Researcher: The starting design is an 88-residue minibinder against RelE, a bacterial addiction module toxin.

Target: MRVFKNKWFARWARLEDVTDSALLQTAAEIVAGQVEADLGGCLFKKRLAREGSGKRSGYRVLIGYKKPKAERIVFLYAFAKNVRANISDKEVEALSLVAEAFVAATDAQVSLLLKEGSIVEVQHHE

Starting binder: MVREKKKEALKEFKETLEVIEEYIEENGVSDEIREYFMELEQFFYVLFYFVESIFLSEEQKEKFIDIIEELFKESLEEFEEVLKEEEE

How does it sit?

Modeller: All structures and outcomes here come from computed predictions of the interface, with nothing measured in a lab. The binder's second helix sets Phe43 against target Tyr77 and Glu91, Gln42 and Val46 against Trp8, and Phe50 against Asn6, Leu76 and Val98. The following loop reaches target Ala101, Gln109 and Leu113, and the third helix lies along target Lys90 to Val98. This design is our reference until something outperforms it.

Researcher: What does Phe55Pro do in the binder's loop?

Modeller: It is predicted to be harmless, with no gain, so the reference stays. Proline keeps phenylalanine's contacts with target Gln109 and Leu113 and adds Ala105, suggesting that this patch needs no aromatic ring.

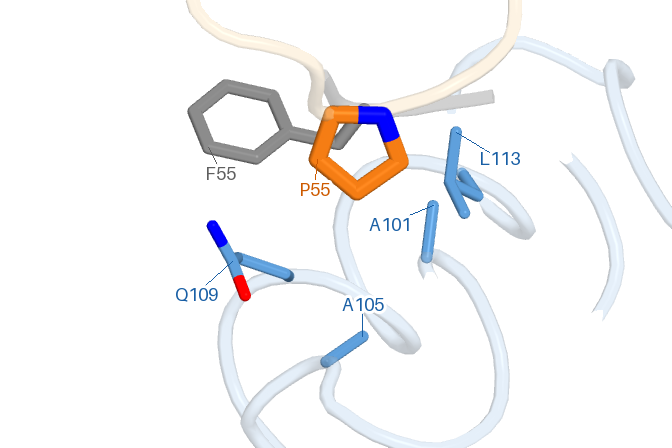
Phe55Pro, with the old side chain gray, the new one orange, and target Ala101, Ala105, Gln109 and Leu113 blue. Dashes in these pictures mark polar contacts in a single prediction; the description keeps to bonds found in a majority of the models.

Researcher: And Leu71Thr, in the third helix?

Modeller: The prediction is neutral, and leucine stays. Threonine rests against target Lys90 and Glu91 as leucine does. Binder Glu70 loses its salt bridge to Lys90, at no apparent cost.

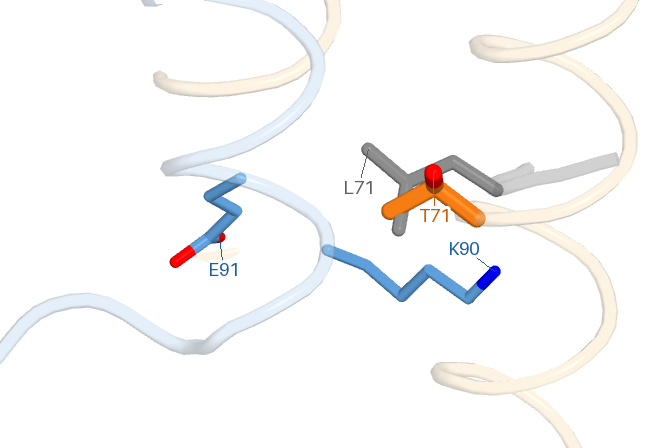
Leu71Thr beside target Lys90 and Glu91.

Researcher: What about Leu71Arg?

Modeller: This is also predicted to be harmless, leaving the reference unchanged. Arginine still meets target Lys90 but trades the Glu91 contact for a hydrogen bond to Ser88, perhaps an even exchange.

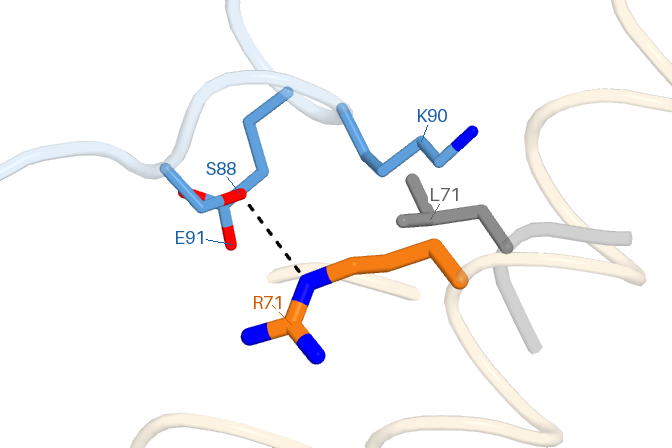
Leu71Arg with target Ser88, Lys90 and Glu91.

Researcher: How do Ile54Leu, Phe55Tyr, Ile67Glu and Glu74Arg fare together?

Modeller: They are predicted to be harmful and are dropped. In the reference, Phe55 meets target Gln109 and Leu113, Ile67 covers Ala94, and Ile54 and Glu74 only graze Leu113 and Lys90, respectively. The variant cannot be placed reliably. A charge facing the methyl group of Ala94 may be costly, but no swap is isolated.

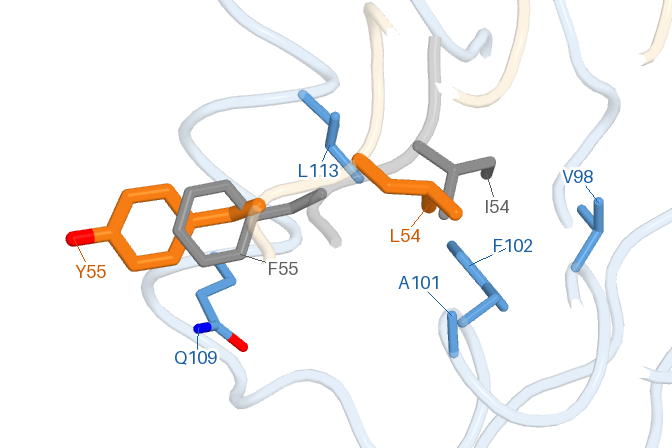
Phe55Tyr and Ile54Leu with target Val98, Ala101, Phe102, Gln109 and Leu113.

Researcher: And a round of Phe50Asn, Phe55Tyr and Glu74Gln?

Modeller: The set comes out harmless, and the reference stands. Asn50 keeps target Val98 but loses Asn6 and Leu76, Tyr55 adds Ala101 and Phe102, and Gln74 still just brushes Lys90. Binder Glu39 and Gln42 gain hydrogen bonds to target Tyr77 and Trp8, so gains may offset losses.

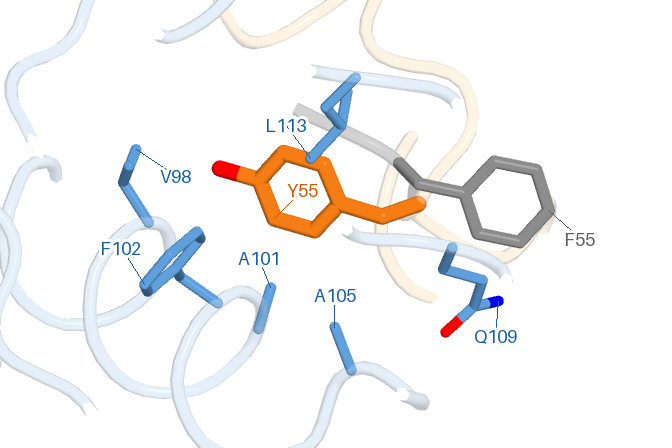
Phe55Tyr with target Val98, Ala101, Phe102, Ala105, Gln109 and Leu113.

Researcher: What does Phe43Leu do in the second helix?

Modeller: No real change is predicted, so it is not adopted. Leucine meets the same target residues, Tyr77 and Glu91, and a smaller hydrophobic group apparently suffices.

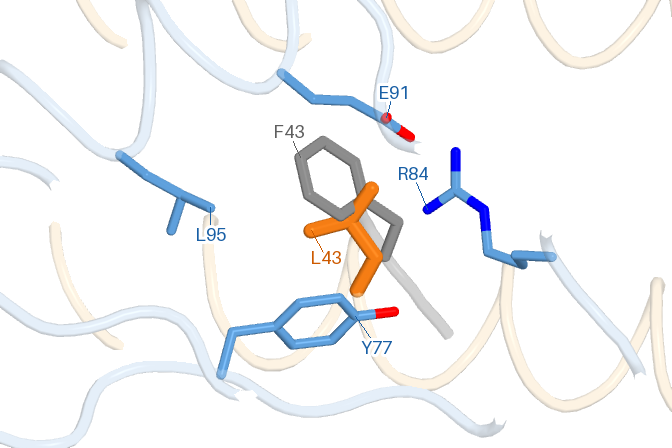
Phe43Leu among target Tyr77, Arg84, Glu91 and Leu95.

Researcher: And the charge reversal Glu39Lys, a turn earlier?

Modeller: It is predicted to be harmless, without displacing the reference. Lysine keeps the contact with target Arg84, leans on Val83 and hydrogen bonds to its backbone. Binder Tyr49 also bonds to the backbone of target Ser118. A negative charge beside Arg84 thus seems unnecessary.

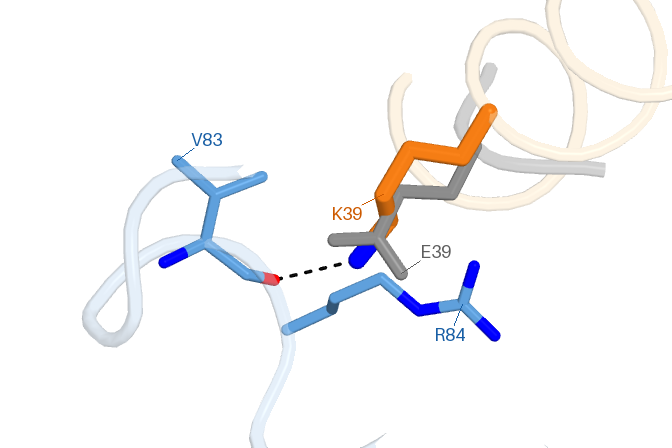
Glu39Lys beside target Val83 and Arg84.

Researcher: What happens with Glu52Leu, Leu71His and Glu74Asp?

Modeller: The prediction is harmful, so all are discarded. In the reference, Leu71 lies against target Lys90 and Glu91, Glu74 skims Lys90, and Glu52 has no stable partner. The variant's placement is too uncertain for contacts to explain the decline.

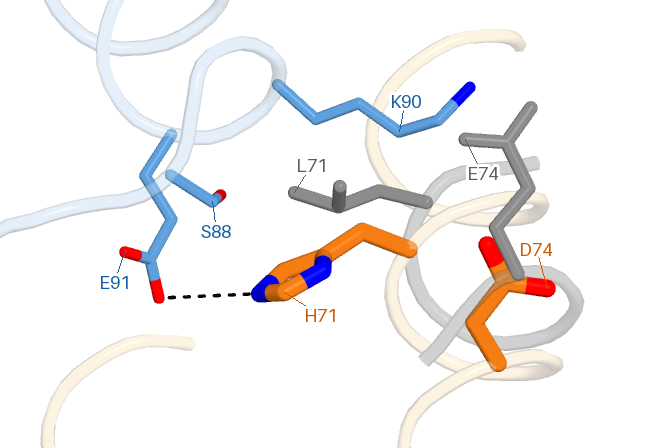
Leu71His and Glu74Asp with target Ser88, Lys90 and Glu91.

Researcher: And Tyr49Glu, in the second helix?

Modeller: It is predicted to be very helpful and becomes the reference. Tyrosine leans on target Lys7, whereas glutamate sits against Trp8, hydrogen bonds to its backbone and forms a salt bridge with Arg11. Binder Glu39 also gains a hydrogen bond to target Tyr77. A carboxylate probably complements this positively charged patch better than a ring does.

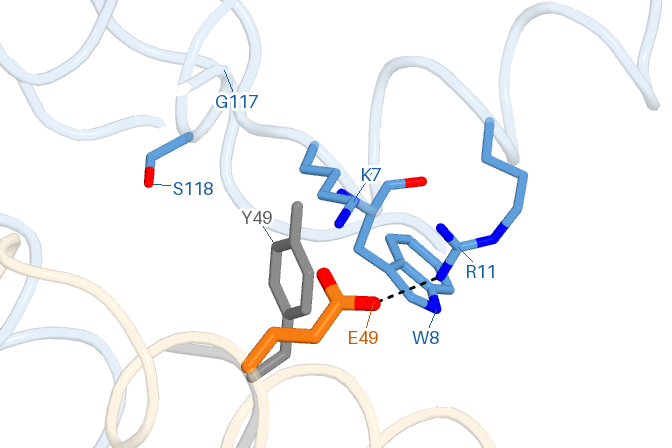
Tyr49Glu with target Lys7, Trp8, Arg11, Gly117 and Ser118.

Researcher: On that background, what about Ser53Tyr, Leu71Trp and Glu74Tyr?

Modeller: Together they are predicted to be harmful and are not kept. Ser53 grazes target Glu116 and Ser118, while Tyr53 rests on Val98 and Ser118. Trp71 retains leucine's partners and adds a hydrogen bond to target Glu91, and binder position 74 stays unengaged. Contacts increase, so they do not explain the result.

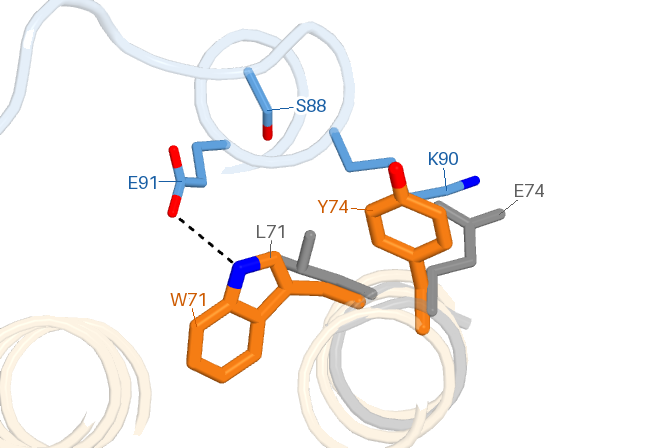
Leu71Trp and Glu74Tyr with target Ser88, Lys90 and Glu91.

Researcher: How about Leu47Tyr, Gln60Trp and Phe64Glu?

Modeller: This round is predicted to be very harmful, and the reference holds. There, binder Leu47 meets target Ala94, Phe64 covers Ala94, Leu97 and Val98, and Gln60 skims Leu97 and Ala101. The variant has no dependable placement. Bulk and charge plausibly disrupt this hydrophobic patch, though their effects cannot be separated.

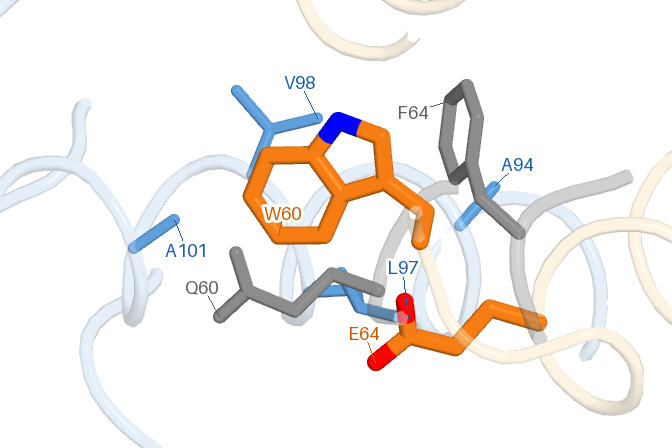
Phe64Glu and Gln60Trp, laid onto the earlier design's pose, with target Ala94, Leu97, Val98 and Ala101.

Researcher: And Phe43Pro, Val46Tyr, Phe50Trp and Leu56Tyr?

Modeller: They come out harmful and are set aside. The binder shifts: Pro43 loses target Glu91 and Leu95 and gains Trp8, Tyr46 adds Lys7, and Trp50 adds Phe102, Ser118 and Ile119. Tyr56 loses leucine's faint contacts, and binder Leu47 leaves target Ala94. Proline may distort the helix, or the larger rings may force the move.

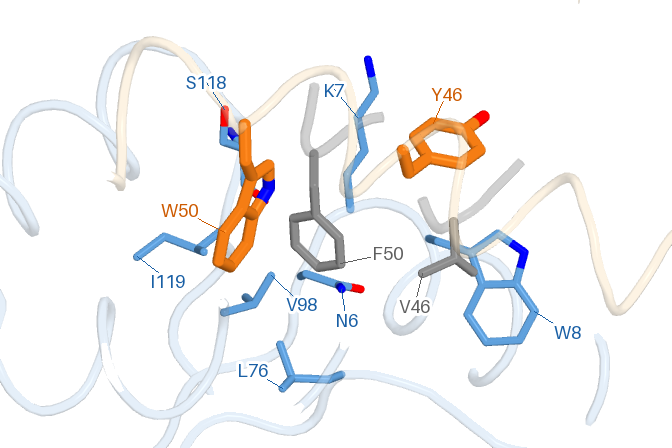
Phe50Trp and Val46Tyr with target Asn6, Lys7, Trp8, Leu76, Val98, Ser118 and Ile119.

Researcher: What do Glu39Ala, Phe50Ala, Ile54Leu and Phe64Leu do?

Modeller: They are predicted to be helpful and all enter the reference. Ala39 keeps target Arg84 but gives up Val83 and glutamate's bond to Tyr77. Ala50 retains only Val98, Leu64 only Ala94, and Leu54 keeps Leu112 and Glu116 without Leu113. Meanwhile binder Glu49 gains target Lys7, and Phe55 gains Ala101. Smaller side chains may let the helices settle better, but no single swap earns the credit.

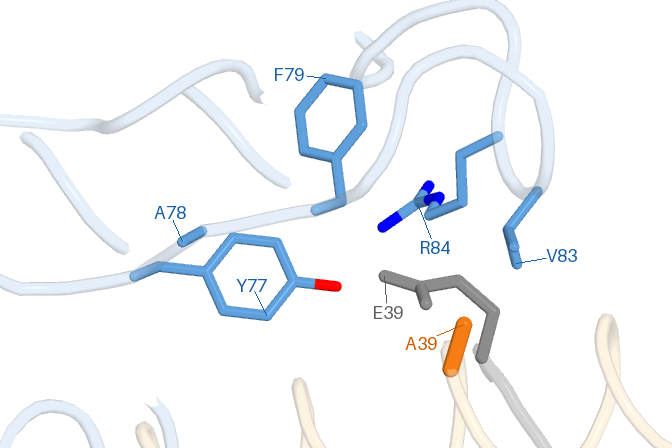
Glu39Ala with target Tyr77, Ala78, Phe79, Val83 and Arg84.

Researcher: And Gln42Gly, Phe43Ile and Leu71Ile?

Modeller: The prediction is helpful, making this the new reference. Gly42 gives up glutamine's hydrogen bond and close contact with target Trp8. The isoleucines keep their predecessors' partners: target Tyr77, Glu91 and Leu95 for Ile43, and Lys90 and Glu91 for Ile71. Binder Glu49 and Ser53 gain hydrogen bonds to target Ser118, and Glu35 reaches Val83, while contacts with Lys7, Ala101 and Glu116 lapse. The benefit may come from this overall adjustment.

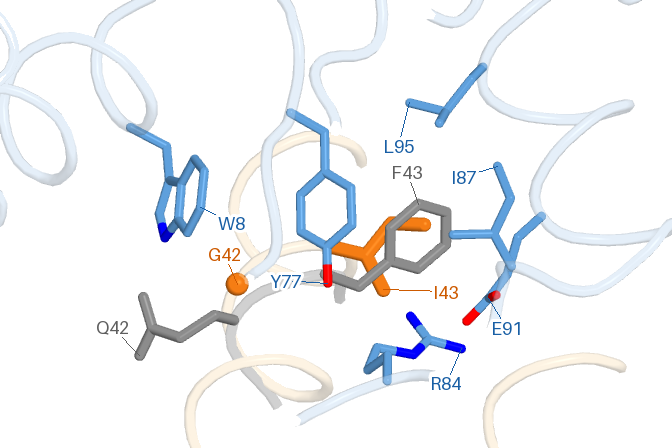
Phe43Ile and Gln42Gly with target Trp8, Tyr77, Arg84, Ile87, Glu91 and Leu95.

Researcher: What about Ile71Asn?

Modeller: It is predicted to be harmful, so isoleucine stays. Isoleucine presses against target Lys90 and Glu91, while asparagine only brushes Ser88 and Lys90. Threonine and arginine both lie against Lys90 and are tolerated in the starting design, so lost packing seems a likelier cause than polarity alone.

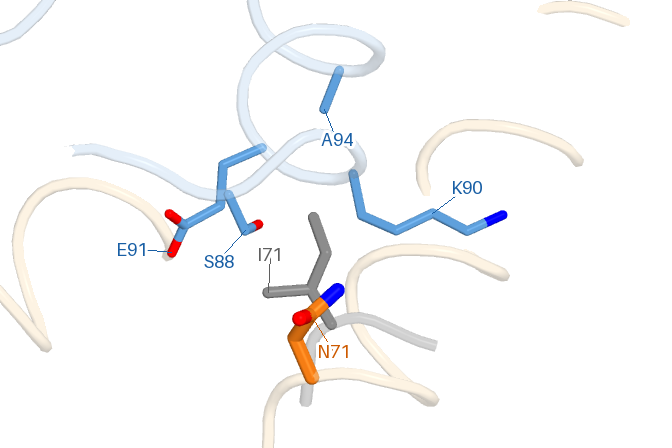
Ile71Asn with target Ser88, Lys90, Glu91 and Ala94.

Researcher: And Glu18Lys, Glu35Gln and Asp66Asn?

Modeller: These are predicted to be harmless and are not carried forward. Gln35 meets target Val83 as glutamate does, and binder positions 18 and 66 make no lasting contact before or after, which probably explains the indifference.

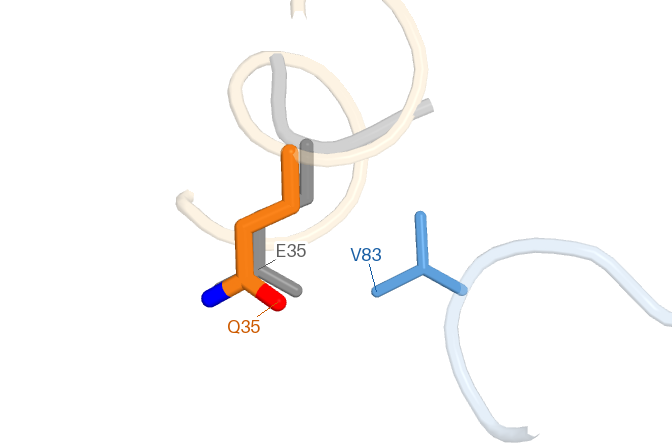
Glu35Gln beside target Val83.

Researcher: Which design is best overall?

Modeller: The current reference, predicted to be far better than the start, with a confidently modelled interface. It carries Glu39Ala, Gln42Gly, Phe43Ile, Tyr49Glu, Phe50Ala, Ile54Leu, Phe64Leu and Leu71Ile.

Final binder: MVREKKKEALKEFKETLEVIEEYIEENGVSDEIREYFMALEGIFYVLFEAVESLFLSEEQKEKLIDIIEEIFKESLEEFEEVLKEEEE

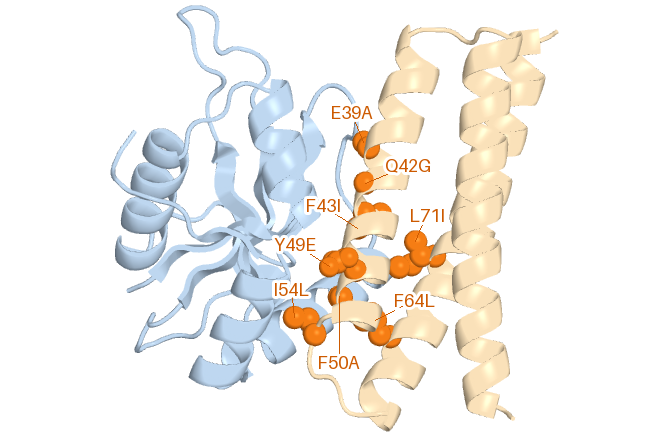
The final complex, with the target pale blue, the binder pale orange and side chains that differ from the start as orange spheres.

Researcher: So what does this target want from a binder?

Modeller: The predictions most clearly favor glutamate at binder position 49, the only swap shown to help alone. It initially engages target Trp8 and Arg11, and in the final design joins binder Ser53 in hydrogen bonding to target Ser118.

They also favor modest hydrophobic side chains: Ile43 against target Tyr77 and Leu95, Val46 against Trp8, and Leu47, Ala50, Leu64 and Ile67 over the patch of Ala94, Leu97 and Val98. In the loop, Leu54 and Phe55 cover the area around target Leu113. Binder position 71 needs a side chain that lies against target Lys90, and small residues suit 39 and 42, at least in combination.

Avoid losing the packing at 71. More tentatively, since the evidence comes from grouped swaps, the predictions disfavor negative charge at 64 or 67, proline at 43, and several large aromatics added at once.